# Designing a minibinder against an HxlR-type helix-turn-helix protein

A tryptophan sits in the middle of a helix on the target, an HTH hxlR-type domain-containing protein from Methanomicrobiales. Aromatic and basic side chains lie to one side of it and aliphatic ones to the other. A 63-residue minibinder lays two helices across this surface.

Target sequence: MAINSESDALPIHVYIRVIGGKWKPEILWFLRKGPVRFGELMKLIPGITQVTLTKNLRELEADGIVIRTVFPEIPPRVEYSLTEFGESVFPVLDAISAWGRRFFRYKKEIPEE

Starting binder: SELTEEQQLDLIAAAIMLAIAERYLNGEEEDGEEEGELSEEERKFLRDLARYSKETINRILNQ

In silico complex, binder last:
Amino acid sequence: MAINSESDALPIHVYIRVIGGKWKPEILWFLRKGPVRFGELMKLIPGITQVTLTKNLRELEADGIVIRTVFPEIPPRVEYSLTEFGESVFPVLDAISAWGRRFFRYKKEIPEE
Amino acid sequence: SELTEEQQLDLIAAAIMLAIAERYLNGEEEDGEEEGELSEEERKFLRDLARYSKETINRILNQ
Repeated sequence: MAINSESDALPIHVYIRVIGGKWKPEILWFLRKGPVRFGELMKLIPGITQVTLTKNLRELEADGIVIRTVFPEIPPRVEYSLTEFGESVFPVLDAISAWGRRFFRYKKEIPEE
Repeated sequence: SELTEEQQLDLIAAAIMLAIAERYLNGEEEDGEEEGELSEEERKFLRDLARYSKETINRILNQ
């Protein structure tokens, strides 16, 4: 398999955007446990602003990773959850984590300049 | 095909990390909202990361 085809790279490009994002990996970690309301995400992710969280959630929804569900209550209750494709991010994150530990060891063995 | 599942995951991880490292090193034009400059220490870290990623890819593909 070559990385010279756009069709092969479509899901990997999404992984790169998500995993390389400042806030998206942490958002996904909390959504892994089940549906979460916007306000709960705000409390779970210290330092994130409402504008920033809104932007990141919209991007995740547009990438097909997150589903926004509106329950018709008064006031309406909104929850965010993972799609099946969104769930697929975690094996990749686990691999990156394991790979990163090997990289850190590699870094320690490099002489300082 | 002779790549194990672990090798396939390592290849994917290395490819992703390489792309991210090069993106930061090249100053990818995102929204430009957080136009932070990379320190020399950060640049060295990203270059080492890219080198390690390339070595991982080459090792797996040229086994």

All structures and outcomes here are computed, and none has been confirmed by experiment. Each design is built on and compared with the reference, the best binder so far. Substitutions always refer to the binder.

## Asp10 to Asn, Ile20 to Pro, Asp48 to Glu, Tyr52 to Trp

In the first helix, Asp10 forms a salt bridge with target Arg102, and Ile20 grazes target Ile16 and Gly20. In the second, Asp48 pairs with target Lys107 and touches Phe103, while Tyr52 lies against target Trp99, Arg102, Phe103 and Tyr106. The change seems to hurt predicted binding badly, leaving no reliable pose. A helix-breaking proline and a lost charge are both plausible causes.

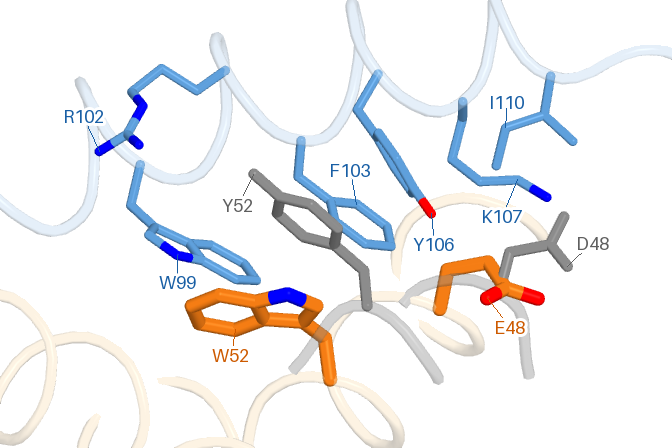
Tyr52 to Trp and Asp48 to Glu near Trp99, Phe103 and Lys107, with old side chains gray, new ones orange and target residues blue. Only one of the repeated predictions is pictured each time, with dashes for its possible hydrogen bonds; the text goes by what most predictions agree on, which may be fewer bonds.

## Ala15 to Met, Asp31 to Ser, Asp48 to Trp, Arg51 to Trp

Ala15 brushes target Ile12, Arg51 brushes target Tyr106, and loop residue Asp31 has no steady partner. Asp48 holds the bridge to target Lys107. This binder falls far below the reference in prediction and cannot be placed confidently. Trading an ion pair for bulky rings may contribute, though no substitution is isolated.

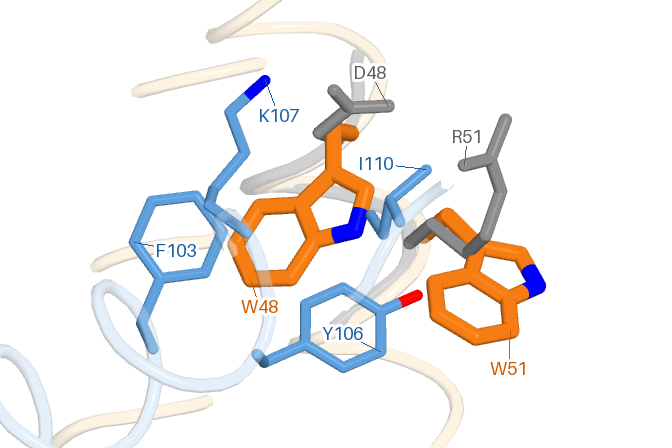
Asp48 to Trp and Arg51 to Trp, overlaid on the reference pose near target Phe103, Tyr106 and Lys107.

## Tyr52 to Phe

This substitution removes the hydroxyl from the ring nestled among target Trp99, Arg102, Phe103 and Tyr106. It is predicted to be affinity-neutral, and the reference stays. Phenylalanine keeps the same partners, suggesting that the ring does the work. Elsewhere, binder Arg51 gains a hydrogen bond to target Tyr106, binder Ile16 reaches target Ile19, and binder Asp31 nears the like-charged target Glu59.

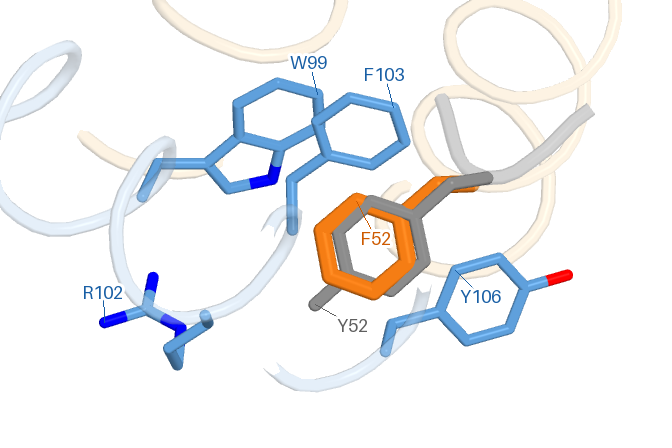
Tyr52 to Phe among target Trp99, Arg102, Phe103 and Tyr106.

## Ile16 to Met

Binder Ile16, in the first helix, rests on target Ile12, Ile16 and Ile96. The change appears to weaken modelled binding. Methionine keeps target Ile16 and Ile96 and reaches Tyr15 and Ile19, but leaves Ile12. A flexible, unbranched chain probably fits this hydrophobic patch less snugly.

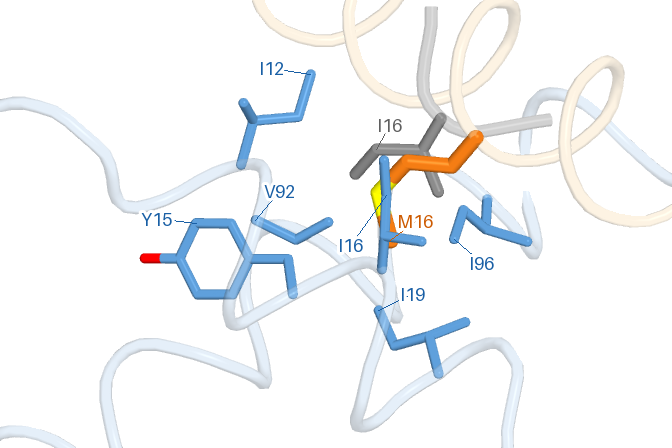
Ile16 to Met beside target Ile12, Tyr15, Ile16, Ile19 and Ile96.

## Leu9 to Phe

Leu9, early in the first helix, leans on target Ala95. The binder bearing phenylalanine is predicted to perform like the reference and is not kept. The ring still meets Ala95, and binder Asp10 now touches target Trp99. This position seems to have room for a larger hydrophobic group without rewarding it.

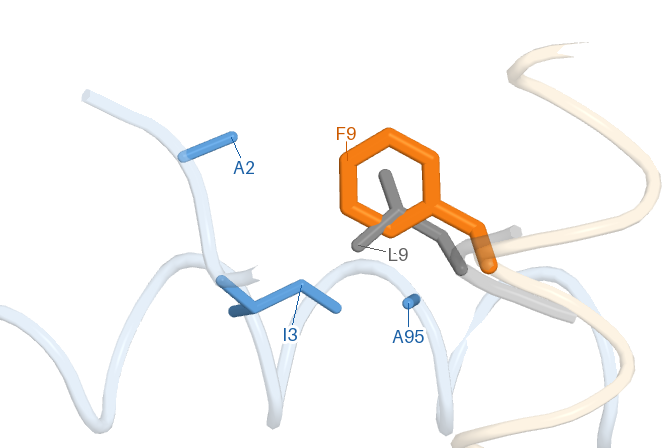
Leu9 to Phe near target Ala2, Ile3 and Ala95.

## Met17 to Ser, Glu33 to Gln, Glu34 to Phe, Tyr52 to Trp

Met17 covers target Ile96 and Trp99, and Tyr52 fills the aromatic site. In the loop, Glu33 has no stable contact and Glu34 skims target Lys22. The set is computed to be strongly affinity-reducing, with no dependable pose. Serine would give up methionine's hydrophobic cover, and tryptophan may crowd position 52, but their effects cannot be separated.

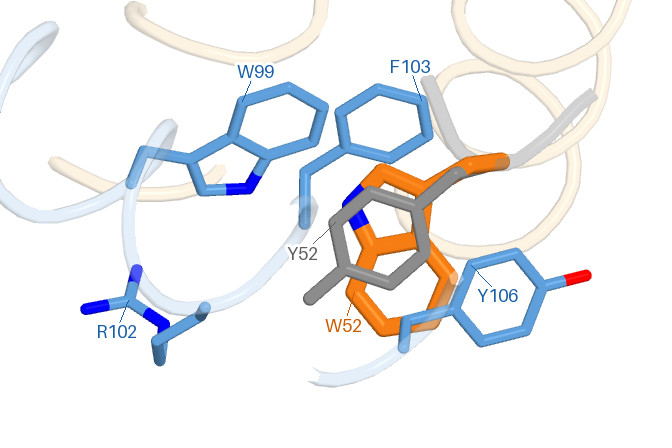
Tyr52 to Trp beside target Trp99, Arg102, Phe103 and Tyr106.

## Ile16 to Ala

This trims the side chain resting on target Ile12, Ile16 and Ile96. The substitution seems to hurt predicted binding. Alanine only grazes target Ile16 and Ile96, and binder Thr56 loses its hydrogen bond to target Trp99. Taken with the methionine result, this suggests that the patch needs both bulk and a particular shape.

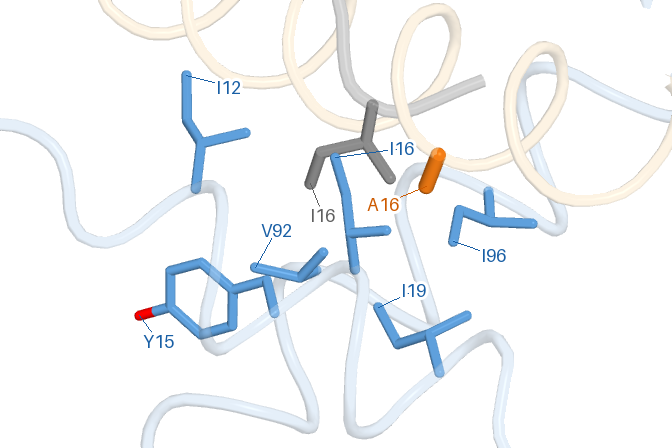
Ile16 to Ala facing target Ile12, Ile16 and Ile96.

## Tyr52 to Pro

Proline replaces the second helix's ring against target Trp99, Arg102, Phe103 and Tyr106. This binder greatly underperforms the reference in the model, and its placement is uncertain. Proline removes the aromatic surface and a backbone hydrogen bond donor, so packing and helix probably both suffer.

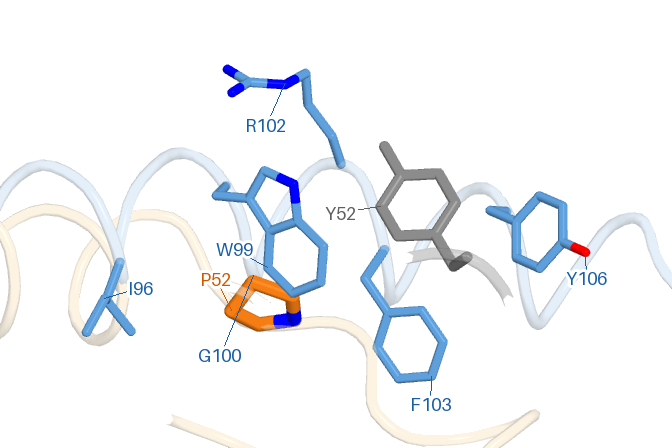
Tyr52 to Pro, superimposed on the reference pose near target Trp99, Phe103 and Tyr106.

## Leu9 to Met, Ala13 to Glu, Tyr24 to Val, Leu49 to Ile

Leu9 touches target Ala95, and Ala13 tucks against target Ala95, Ile96 and Trp99. Tyr24 skims target Gly20, while Leu49 meets target Trp99 and Phe103. The predicted effect on affinity is a steep loss, without a credible pose. One suspect is glutamate at 13, which would push a charge into a close, nonpolar contact.

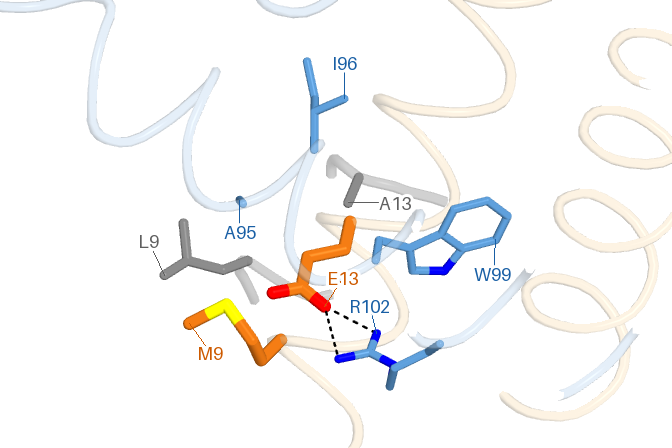
Ala13 to Glu and Leu9 to Met near target Ala95, Ile96 and Trp99.

## Leu9 to Tyr, Asp10 to Tyr, Ala13 to Ile, Tyr52 to Ile

Leu9 and Ala13 share target Ala95, Asp10 pairs with target Arg102, and Tyr52 occupies the aromatic site. These changes appear to damage modelled binding severely, and no firm pose emerges. The lost salt bridge, the lost ring at 52 or added bulk at 13 could each be responsible.

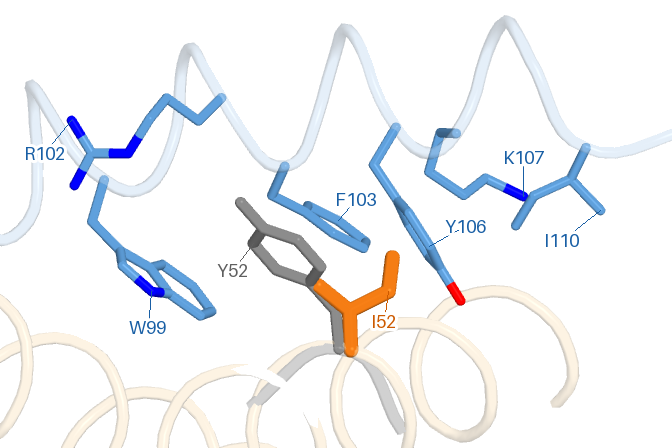
Tyr52 to Ile, laid onto the reference pose beside target Trp99, Arg102, Phe103 and Tyr106.

## Asp10 to Glu, Ala13 to Phe, Lys44 to Tyr, Tyr52 to Asp

Lys44, in the second helix, touches target Glu113 and sits near the like-charged Lys107. Asp10 bridges to target Arg102, while Ala13 and Tyr52 both contact target Trp99. The resulting binder is predicted to trail the reference by a wide margin and has no trustworthy pose. Any relief of repulsion at 44 is probably outweighed by crowding at 13 or the missing ring at 52.

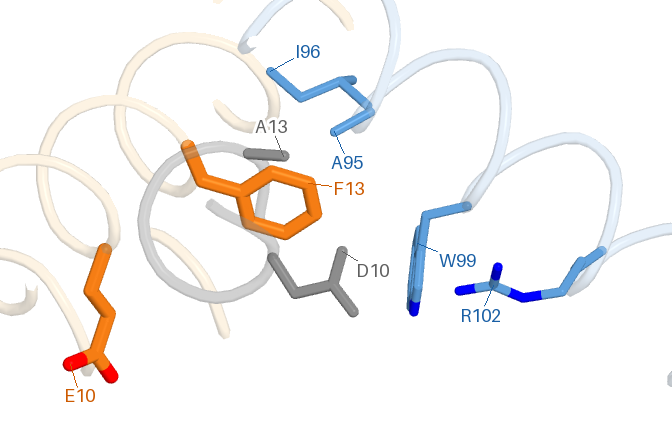
Ala13 to Phe and Asp10 to Glu near target Ala95, Ile96, Trp99 and Arg102.

## Leu49 to Gln

Leu49, in the second helix, lies against target Trp99 and Phe103. The substitution is predicted to be affinity-enhancing, and this design becomes the reference. Glutamine touches both rings, while binder Ala13, Ala14 and Ser53 no longer pack against Trp99. A neutral amide can lie along an aromatic face, but the contacts do not explain the gain.

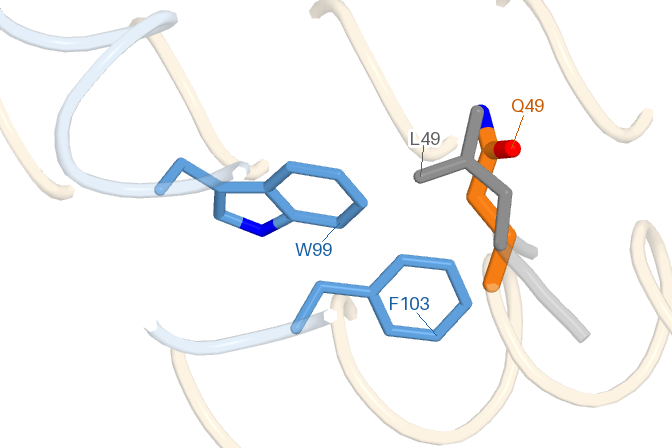
Leu49 to Gln against target Trp99 and Phe103.

## Gln8 to Tyr, Ala19 to Glu, Tyr52 to Phe, Leu61 to Ile

In the Gln49 reference, Gln8 brushes target Ile3, Ala19 brushes target Ile16, and Leu61 has no steady partner. Tyr52 remains in the aromatic site. The combination seems to help predicted binding, and all four substitutions carry forward into the new reference.

Glu19 packs against target Ile12 and Ile16, presumably through its methylene groups, and binder Ser53 gains a hydrogen bond to target Trp99. Phe52 keeps tyrosine's partners, while Tyr8 and Ile61 make no lasting contact. Phe52 alone was neutral in the starting binder, so the new contacts at 19 and 53 are plausible contributors, though neither is isolated.

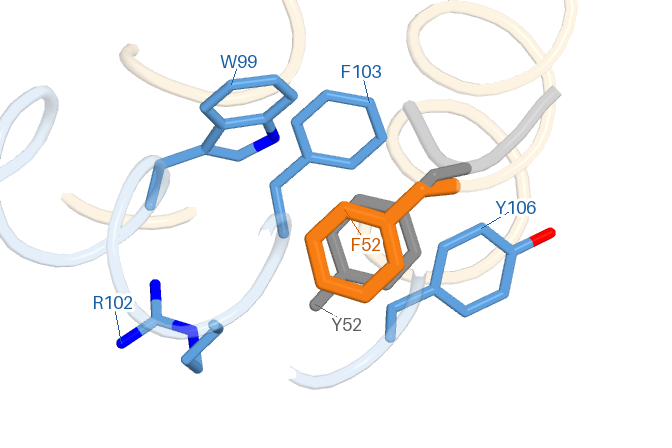
Tyr52 to Phe within the site formed by target Trp99, Arg102, Phe103 and Tyr106.

## Ile12 to Lys, Ala14 to Leu, Ala15 to Met, Lys44 to Ala

Binder Ile12 rests on target Tyr15 and Val92, Ala14 grazes target Trp99, and Ala15 touches target Ile12. Lys44 lies near target Lys107. The binder bearing these substitutions does far worse than the reference in prediction.

Lys12 and Met15 keep the old partners, Leu14 presses on Trp99, and Ala44 leaves the like-charge pairing. However, the pose shifts. Binder Asp10 trades its Arg102 salt bridge for a hydrogen bond to Trp99, and binder Gln49 and Ser53 lose their packing and hydrogen bond, respectively, with that ring. Extra bulk or a charge on the hydrophobic face may displace the binder.

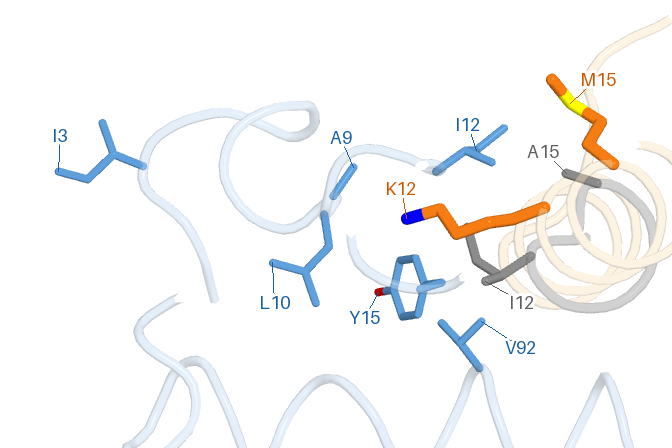
Ile12 to Lys and Ala15 to Met near target Ile12, Tyr15 and Val92.

## Ser53 to Ala

Ser53, in the second helix, hydrogen-bonds to target Trp99. Its replacement is computed to reduce affinity sharply. Alanine merely packs against the ring, and binder Ile12 loses target Tyr15. Binder Thr56 picks up a hydrogen bond to Trp99, but this apparently cannot compensate, suggesting that the serine hydroxyl helps set the pose.

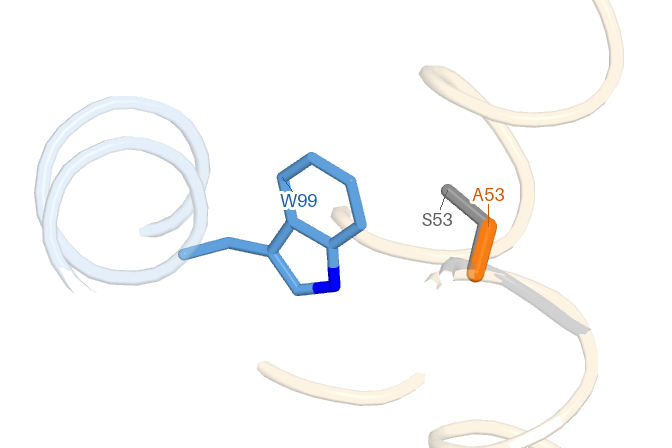
Ser53 to Ala beside target Trp99, with the earlier binder overlaid on the new pose.

## Ile16 to Val, Glu30 to Asp, Arg47 to Ile, Gln49 to Glu

Binder Ile16 now contacts target Ile12, Tyr15, Ile16 and Ile96, and Gln49 lies on target Trp99 and Phe103. Glu30 and Arg47 have no steady partners. The change seems very harmful to predicted binding, and the pose is unresolved. Valine may underfill the patch, or glutamate may be costly to bury against the rings.

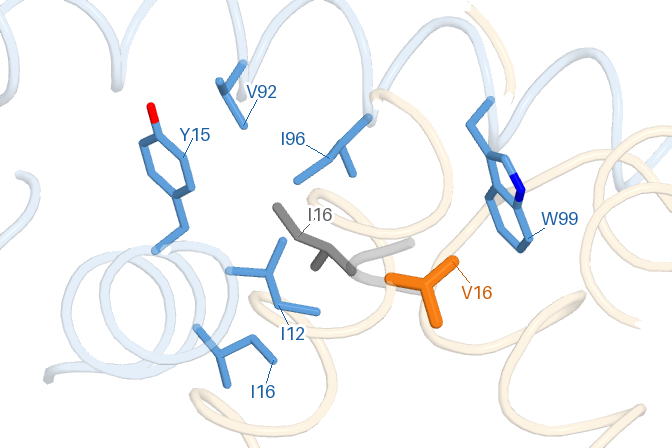
Ile16 to Val, placed on the reference pose near target Ile12, Tyr15, Ile16 and Ile96.

## Leu9 to Phe, Arg47 to Trp, Gln49 to Asp, Phe52 to Val

Leu9 now touches target Pro91 and Val92, while Arg47 has no regular contact. Gln49 and Phe52 share target Trp99 and Phe103. This binder is predicted to fall well short of the reference, with no convincing pose. Phe9 was tolerated in the starting binder, so suspicion falls more on the charge at 49 or the lost ring at 52.

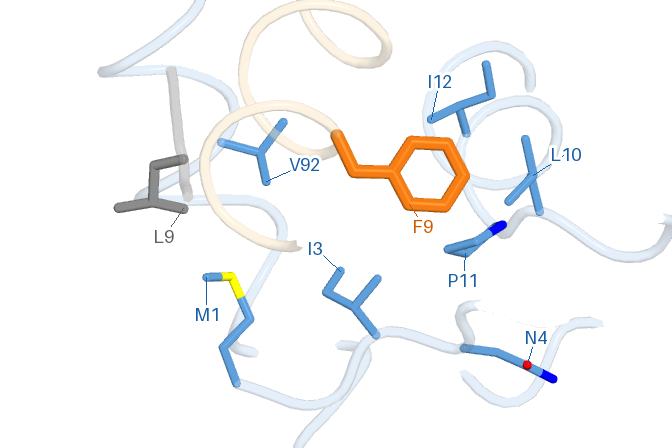
Leu9 to Phe, superimposed on the reference pose near target Ile3, Leu10 and Val92.

## Ala13 to Ile

Ala13 sits close against target Ala95 and Ile96. The substitution is predicted to be strongly affinity-reducing and yields no reliable pose. The helices probably approach too closely here for a larger side chain, which also fits the combinations carrying glutamate, isoleucine or phenylalanine at 13.

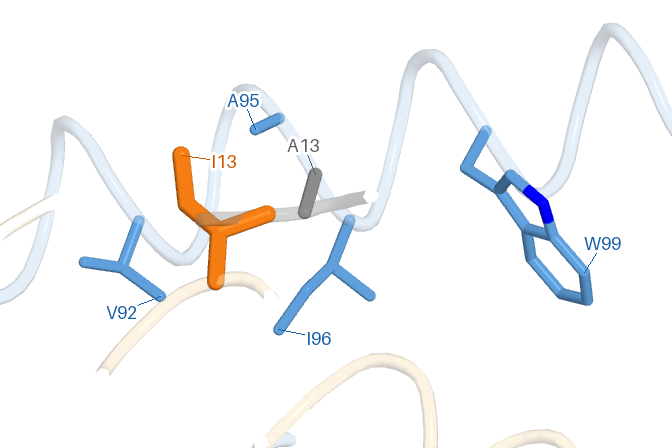
Ala13 to Ile facing target Val92, Ala95, Ile96 and Trp99.

## What the predictions favor

The best design combines Leu49 to Gln with Gln8 to Tyr, Ala19 to Glu, Tyr52 to Phe and Leu61 to Ile. Its modelled interface is confident, and its predicted binding is far better than the starting binder's.

Final binder: SELTEEQYLDLIAAAIMLEIAERYLNGEEEDGEEEGELSEEERKFLRDQARFSKETINRIINQ

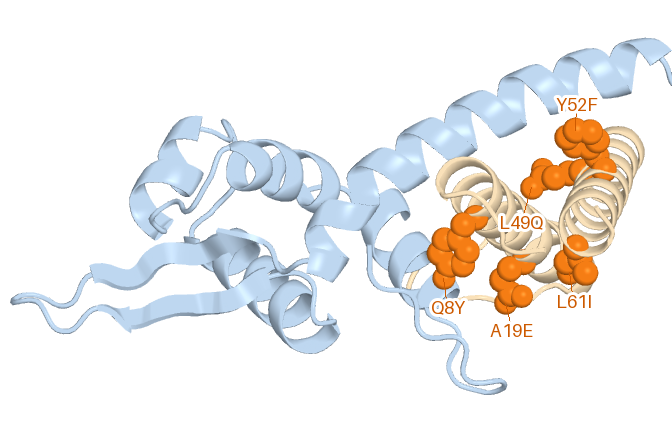
The final complex, with the target pale blue, the binder pale orange and side chains that differ from the start as orange spheres.

On the binder's first helix, the predictions favor a small alanine at 13 against target Ala95 and Ile96, and a branched isoleucine at 16 on the neighboring hydrophobic patch. Leu9, Ile12 and Met17 supply further nonpolar packing, and Glu19 suits the edge, although it was tested only in combination.

On the second helix, they favor surrounding target Trp99 with glutamine at 49, phenylalanine or tyrosine at 52, and a hydrogen-bonding serine at 53. Binder Asp10 and Asp48 complement target Arg102 and Lys107, though neither was varied alone.

The clearest things to avoid are bulk at 13, alanine or methionine at 16, proline at 52 and loss of the hydroxyl at 53. Acidic residues at 49 and tryptophan at 52 also warrant caution, but that evidence comes only from combined substitutions.